# Tuning a minibinder against a nucleoside triphosphate pyrophosphatase

The surface that this binder covered on its target, a nucleoside triphosphate pyrophosphatase, was built mostly of helices and loops. It mixed leucines, isoleucines and tyrosines with several acidic side chains. Every structure and binding effect described here was computed, and none was measured.

Target sequence: MSKVILATTSPYRKEVFAYIGIPFVTEKSNVDESRVKRESPEKLVRALSQLKAEAVAKNHRDAIVIGMDSVGCFNHQILEKPKSREEAFQRLRSLSLKNFQFYTGVFVIDIASKKRISRIVKTEIFMRNLSDEEIKRYLNEDPEIYNYALGYDPLKYLSSTFVRRIEGSYNNFTRGIPLEEIIEILYELREDLSEFI

Starting binder, 82 residues: SRAVIVVDLRRGEVRVLGAEEPLPRSIDVGARWARRALRRHGAGSPAFKRALFLLRYFVANFNSRARVLGLKQTYEVRLVDS

Structure prediction before any mutation:
């Protein structure tokens, strides 16, 4: 039975993956992400998830390695981390009453079988009306606003009320890990999850 | 509203009652794999027990966040042995 390795240091992805209940470890990939062009969200997350999985797989002879990368997209533009409070404010204001997408690439390498599986998961998010005062209140409450690719945290503070509808994987959006698609991949590699216990 | 995902241990079926919307992707995946594990390995198997645990996790996790995200539908898992 091959061990499972998450090519990530994300505590959120680690926490959510643990609910599958199979043994696993995490390993840092140390990939220079700046070397991949940020033109298309699909191409970006496919490339980065693959690079992360490949970087970790080089260190092992027999493992199933899972690489992931996530980005938000609005009006066909990849969302970058805001660089100021004003940019974060304008970002959220622009999303009011609009929909945007959250993409995660998942790349899995089964070293022993040499199988490689790539998936892109898209979640569509529909925002409610956001008043300027609600946005200002949230930005005053969250000290980590510059660390989110979306420019806000969808589960903590007032911002937890900003979404009115989600189409697709909610774990993809809320935690950057589409657990249901990962389960699909693991079943595709093995007949059921008991082969990993 | 609350929909019920009925796992019928004797018939090897999984049915959804009272849903007003298509299943969330994670719950749909969990239900499908629970049905498969049930049919291939039986109700007492480690494979089915794990698939059932994951289905229940997906339901519980979805429900805990439905209130926060303003979603209308919630779910419940019910085992029957008819």
């Amino acid at each position: 039975m091959s061990k499972v390795i998450l090519a990530t240091t994300s505590p959120y992805r680690k926490e959510v993956f643990a609910y599958i209940g199979i043994p696993f470890v995490t390993e840092k990939s140390n990939v220079d992400e700046s070397r991949v062009k940020r033109e298309s969200p699909e191409k970006l997350v496919r490339a980065l998830s693959q690079l992360k999985a490949e970087a970790v797989a080089k260190n092992h002879r027999d493992a199933i390695v899972i690489g992931m990368d996530s980005v938000g997209c609005f009006n066909h533009q990849i969302l970058e981390k805001p660089k100021s409070r004003e940019e974060a404010f304008q970002r959220l204001r622009s999303l009011s009453l609009k929909n945007f997408q959250f993409y995660t690439g998942v790349f899995v390498i089964d070293i022993a079988s040499k199988k490689r599986i790539s998936r892109i998961v898209k979640t569509e998010i529909f925002m409610r009306n956001l008043s300027d005062e609600e946005i200002k209140r949230y930005l005053n409450e969250d000290p980590e606003i510059y660390n989110y690719a979306l420019g806000y945290d969808p589960l903590k503070y007032l911002s937890s009320t900003f979404v009115r509808r989600i189409e697709g994987s909610y774990n993809n959006f809320t935690r950057g890990i589409p657990l249901e698609e990962i389960i699909e991949i693991l079943y595709e590699l093995r007949e059921d999850l008991s082969e990993f216990i | 509203s609350r929909a019920v995902i009925v796992v019928d241990l004797r018939r090897g079926e999984v049915r959804v009652l009272g849903a007003e919307e298509p299943l969330p992707r994670s719950i749909d995946v969990g239900a499908r794999w629970a049905r498969r594990a049930l049919r291939r390995h039986g109700a007492g198997s480690p494979a089915f027990k794990r698939a059932l645990f994951l289905l229940r996790y997906f339901v519980a996790n979805f429900n805990s966040r439905a209130r926060v995200l303003g979603l209308k539908q919630t779910y419940e898992v019910r085992l029957v042995d008819s």

Each step made one swap in the binder and compared the variant with the running best, initially the starting design.

## Step 1: R to K at position 25

The binder's R25 lay in helix 1. Its contacts were unknown, because the starting design could not be placed reliably on the target. In terms of binding, the swap presumably left the binder on par with the running best, and it was not kept. Lysine preserved the positive charge, and the placement stayed uncertain.

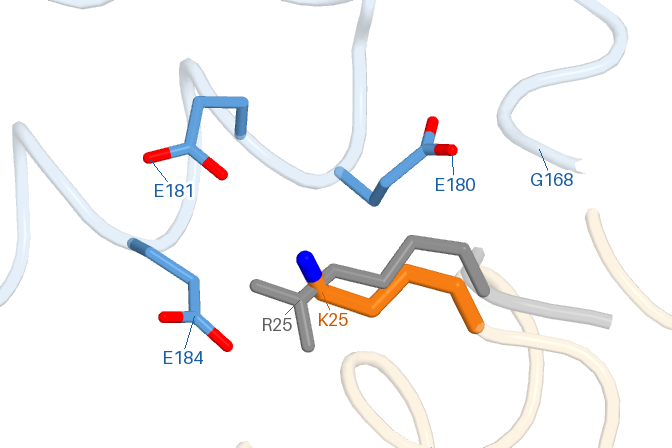
R to K at position 25, with the old side chain gray, the new one orange, and target residues G168, E180, E181 and E184 blue. Dashes in these pictures mark polar contacts in a single prediction; the text goes by what most predictions agree on, which may be fewer bonds.

## Step 2: R to E at position 32

The binder's R32, also in helix 1, had no assignable partners. In silico, the variant's affinity declined relative to the running best. Reversing the charge might have been unhelpful near an acidic surface, but no dependable structure supported that inference.

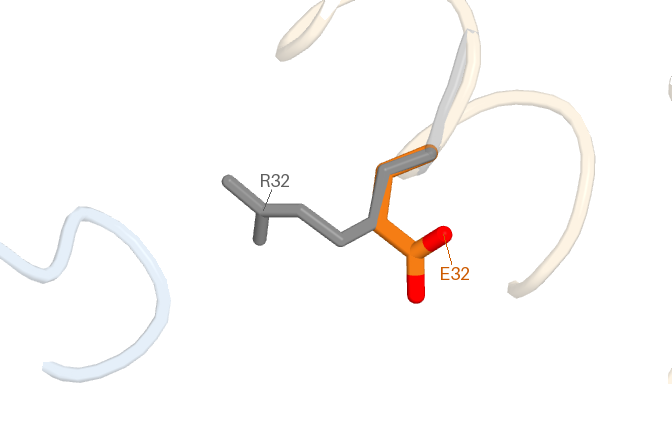
R to E at position 32, with the old binder overlaid on the new pose and no target residue close enough to draw.

## Step 3: V to H at position 29

The binder's V29 was a small nonpolar residue in helix 1, its contacts likewise unknown. Applied to the running best, the swap was predicted to disfavor binding. Histidine added size and polarity, but with the complex unresolved, no contact explained the decline.

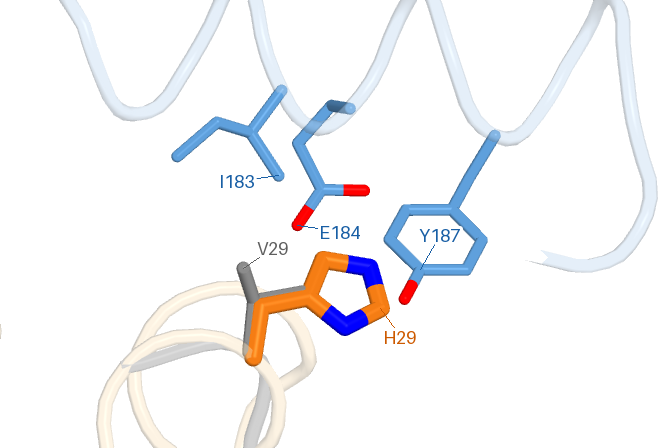
V to H at position 29 near target I183, E184 and Y187, with the old binder overlaid on the new pose.

## Step 4: F to D at position 62

The binder's F62, in helix 2, had no established partners. The swap presumably made the binder neither superior nor inferior to the running best, so phenylalanine stayed. The aspartate found no lasting contact with the target, which may be why it offered no advantage.

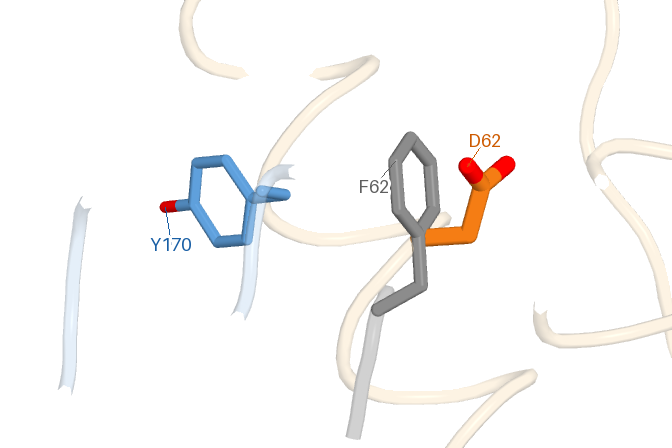
F to D at position 62, beside target Y170.

## Step 5: H to A at position 41

What the binder's H41 touched from helix 1 was uncertain. The alanine variant's computed affinity fell below that of the running best. The swap removed a ring capable of hydrogen bonding, but the variant could not be placed reliably either, leaving the cause open.

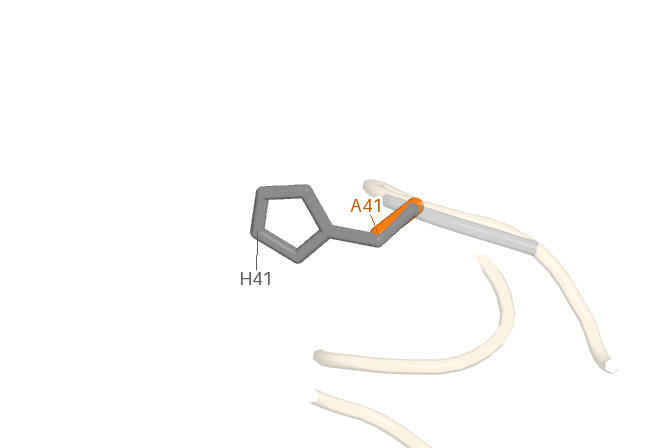
H to A at position 41, with the old binder overlaid on the new pose and no target residue within drawing range.

## Step 6: F to G at position 58

The binder's F58 sat in helix 2, with its contacts undetermined. The swap disfavored binding in the model, and no trustworthy arrangement emerged. Glycine may have cost both nonpolar surface and helix stability.

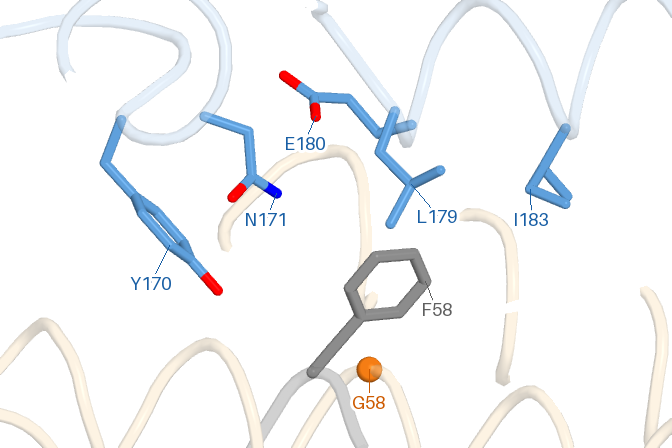
F to G at position 58, among target Y170, N171, L179, E180 and I183.

## Step 7: V to L at position 68

The binder's V68, late in helix 2, had no known partners. For binding the target, leucine presumably put the binder level with the running best, and it was not carried forward. It only grazed the target's S160, probably too lightly to matter.

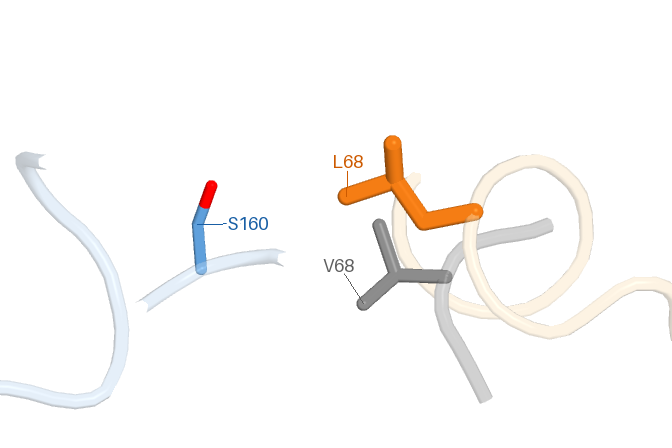
V to L at position 68 near target S160, with the old binder overlaid on the new pose.

## Step 8: Y to R at position 57

The binder's Y57, in helix 2, also lacked defined contacts. In silico, the arginine variant's affinity improved, and it became the running best. The binder now had a credible placement, with R57 resting against the target's Y19. A flexible side chain may have fitted there better than a rigid ring.

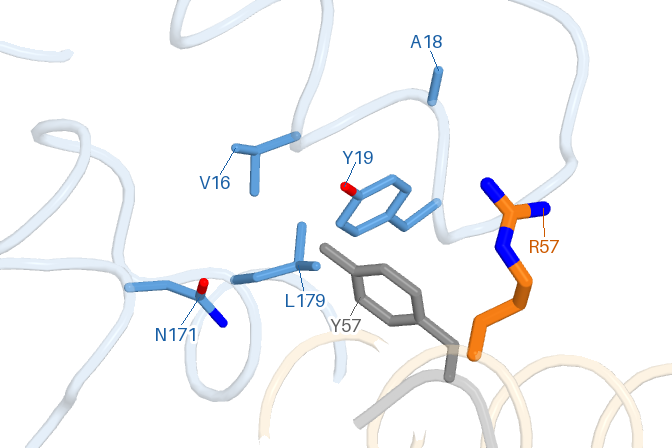
Y to R at position 57, with target V16, A18, Y19, N171 and L179.

## Step 9: V to Y at position 68

In the running best, V68 brushed the target's L155 and S160. Tyrosine was predicted to disfavor binding strongly, and the binder lost its reliable placement. Since leucine had been tolerated in the starting design, the larger, stiffer ring was a plausible cause.

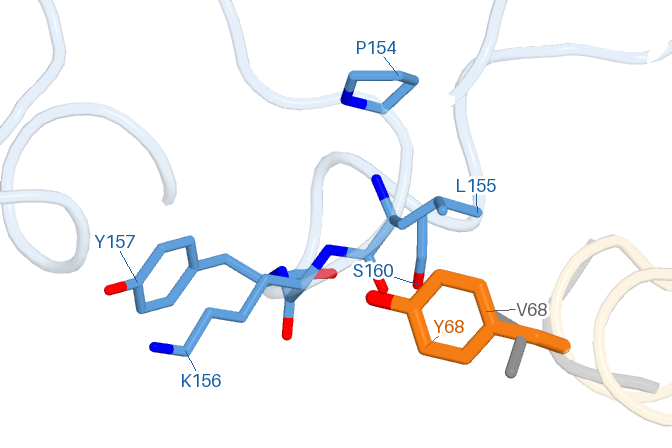
V to Y at position 68 near target P154, L155 and S160, with the variant overlaid on the earlier design's pose.

## Step 10: R to N at position 11

R11 occupied a binder loop and made no persistent target contact. The swap presumably left binding on par with the running best, and arginine stayed. Asparagine was equally unengaged, which likely explained the tie, although the binder's W33 stopped packing against the target's E184.

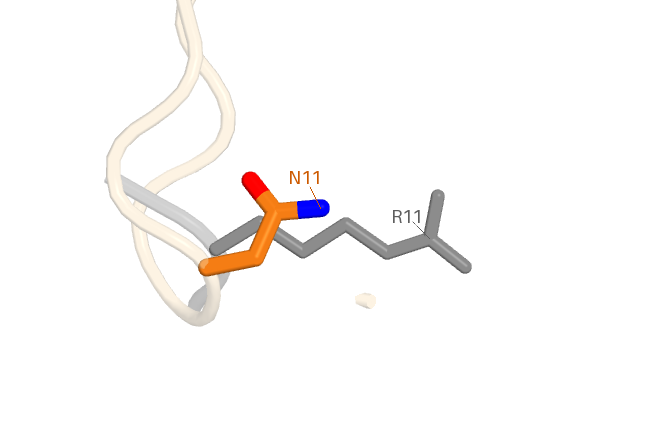
R to N at position 11, with no target residue near enough to show.

## Step 11: L to V at position 54

The binder's L54, in helix 2, lay against the target's I20 and I183. The valine variant's computed affinity improved greatly, making it the running best.

Valine kept both partners. Elsewhere, the binder's R25 gained a salt bridge to the target's E184, and its F53 settled against I20. The binder's R50 moved its hydrogen bond from the backbone of the target's G21 to that of I20, while its W33 lost packing against E184. The shorter side chain may have let the helices seat more favorably.

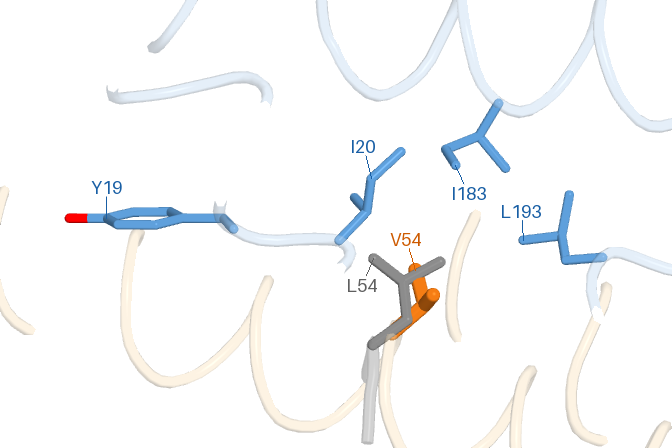
L to V at position 54, among target Y19, I20, I183 and L193.

## Step 12: W to Y at position 33

The binder's W33, in helix 1, hydrogen-bonded to the target's E184 and leaned on Y187. Applied to the running best, the swap favored predicted binding and was carried forward. Tyrosine gave up that bond but packed against both residues, and the binder's R36 gained a hydrogen bond to the backbone of the target's E191. The smaller ring perhaps allowed a snugger fit.

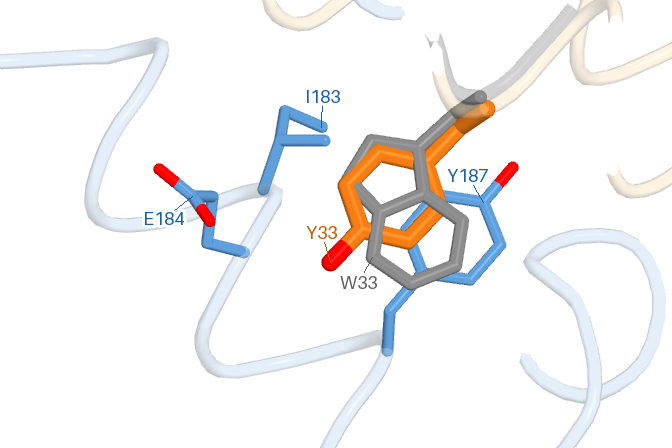
W to Y at position 33, beside target I183, E184 and Y187.

## Step 13: R to F at position 57

The binder's R57 now both rested on the target's Y19 and hydrogen-bonded to its backbone. In terms of binding, phenylalanine presumably made the binder far inferior to the running best. The ring touched the target's Y19 and L179 but could not donate that bond, and the binder's F53 and F58 came off the target's I20. These losses apparently outweighed gains elsewhere, including a hydrogen bond from the binder's H41 to the target's D192.

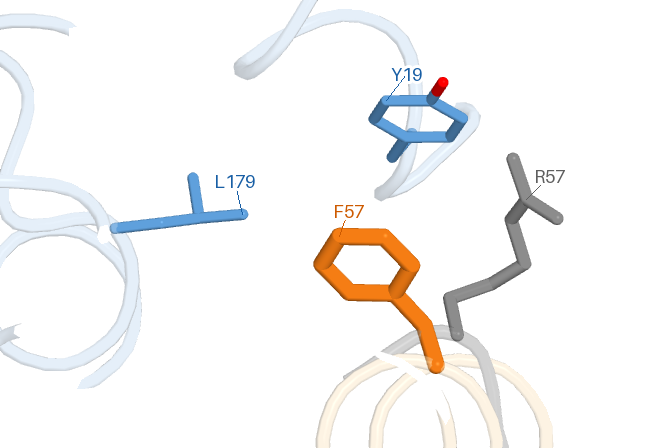
R to F at position 57, beside target Y19 and L179.

## Step 14: S to Y at position 64

The binder's S64, in helix 2, had no stable contact with the target. In silico, the variant's affinity declined sharply relative to the running best. Tyrosine found no partner either, while the binder's R65, V68 and L69 all lost their packing against the target's L155. The added bulk may have shifted this end of the helix.

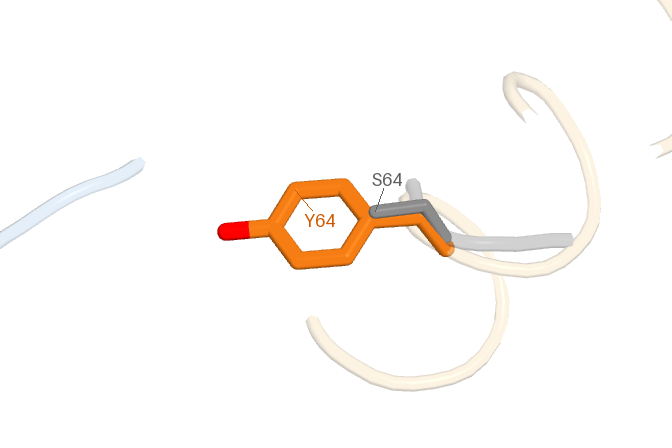
S to Y at position 64, with no target residue close enough to draw.

## Step 15: R to W at position 65

The binder's R65, in helix 2, touched the target's L155 and lay near its similarly charged R175. The swap was binding-neutral in the model and was not kept. Tryptophan packed against the target's L155, T174 and R175, and the binder's N61 gained a hydrogen bond to the target's Y19. These gains and the relief of repulsion may have been offset by losses, such as the contact between the binder's V54 and the target's I183.

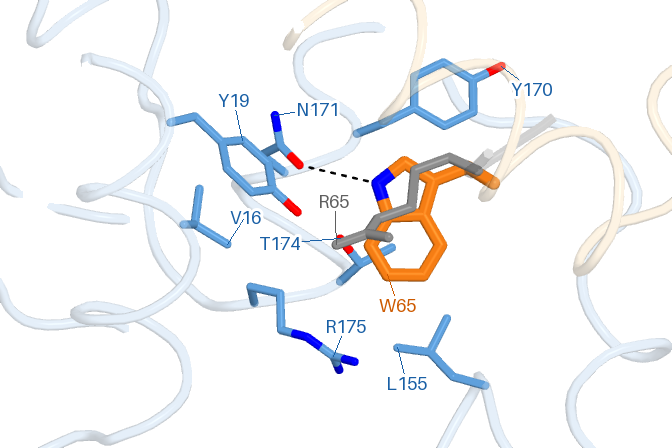
R to W at position 65, with target residues including Y19, L155, T174 and R175.

## Step 16: R to Y at position 57

The binder's R57 still engaged the target's Y19 through packing and a backbone hydrogen bond. Restoring the starting tyrosine presumably made binding far weaker than in the running best. Like phenylalanine, it touched the target's Y19 and L179 without making the backbone bond, suggesting that extra packing could not replace it. The binder's H41 also switched from the target's E191 to D192, and its A47 lost touch with D192.

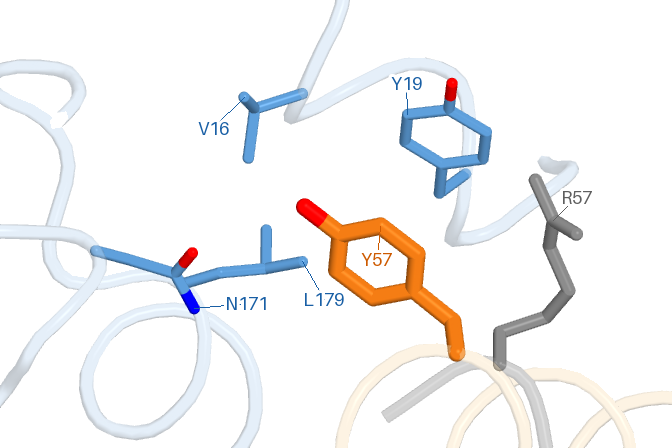
R to Y at position 57, with target V16, Y19, N171 and L179.

## Step 17: L to K at position 9

L9, in a binder loop, had no regular partner on the target. The variant's computed affinity was on par with the running best, so leucine remained. Lysine made no sustained contact either, and its charge probably lay too far from the interface to matter.

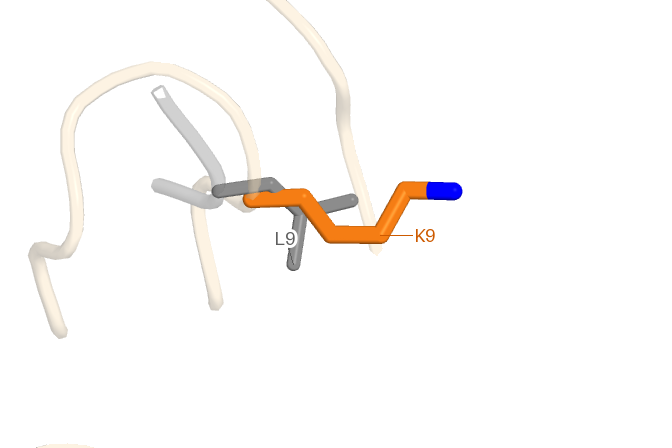
L to K at position 9, with no target residue within drawing range.

## Step 18: A to Y at position 47

The binder's A47, early in helix 2, sat against the target's D192. Applied to the running best, tyrosine heavily disfavored predicted binding. It reached the target's S194 as well as D192, but packing was lost between the binder's H41 and the target's E191, and between the binder's V54 and the target's I183. The ring may have wedged the surfaces apart.

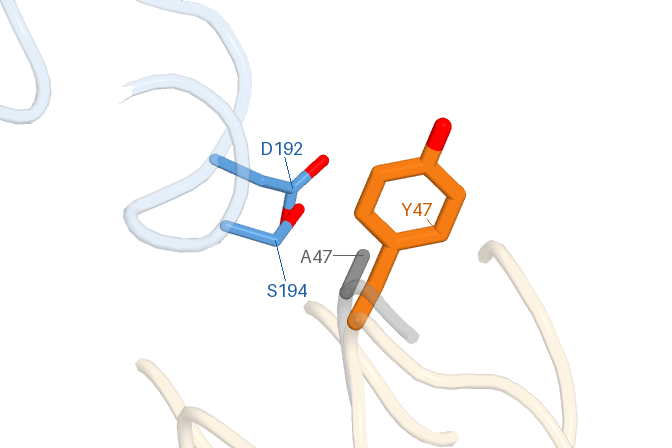
A to Y at position 47, beside target D192 and S194.

## The resulting design

The best design overall carried Y to R at position 57, L to V at position 54 and W to Y at position 33. It was predicted to bind far better than the start, with a confidently modelled interface.

Final sequence: SRAVIVVDLRRGEVRVLGAEEPLPRSIDVGARYARRALRRHGAGSPAFKRALFVLRRFVANFNSRARVLGLKQTYEVRLVDS

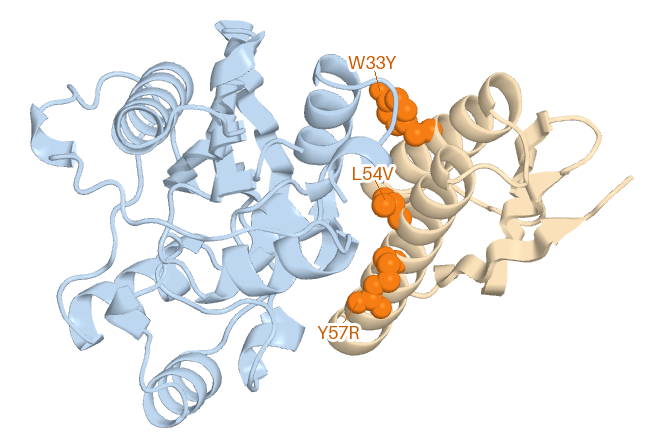
The whole final complex, with the target pale blue, the binder pale orange and the side chains that differ from the start as orange spheres.

## What this target wanted from a binder

The predictions favored a nonpolar center on binder helix 2, where F53, V54 and F58 together covered the target's I20, L179, I183 and L193. Compact valine suited position 54 much better than leucine. Position 57 favored arginine, which could bond to the backbone of the target's Y19, much as the binder's R50 did with I20 and G21. Farther along, binder positions 62, 65, 68, 69 and 71 covered the target's L155 and Y170.

On helix 1, the predictions preferred tyrosine to tryptophan at position 33, against the target's E184 and Y187. The binder's R25, R32 and R40 formed salt bridges with the acidic stretch of E181, E184 and E191, although their separate contributions in the final design went untested.

The predictions argued against aromatic rings at position 57 and tyrosine at positions 47, 64 and 68. With less structural support, they also disfavored histidine at 29, glutamate at 32, alanine at 41 and glycine at 58. Overall, they favored side chains that let their neighbors stay seated, since a larger residue could gain contacts of its own while the design lost others.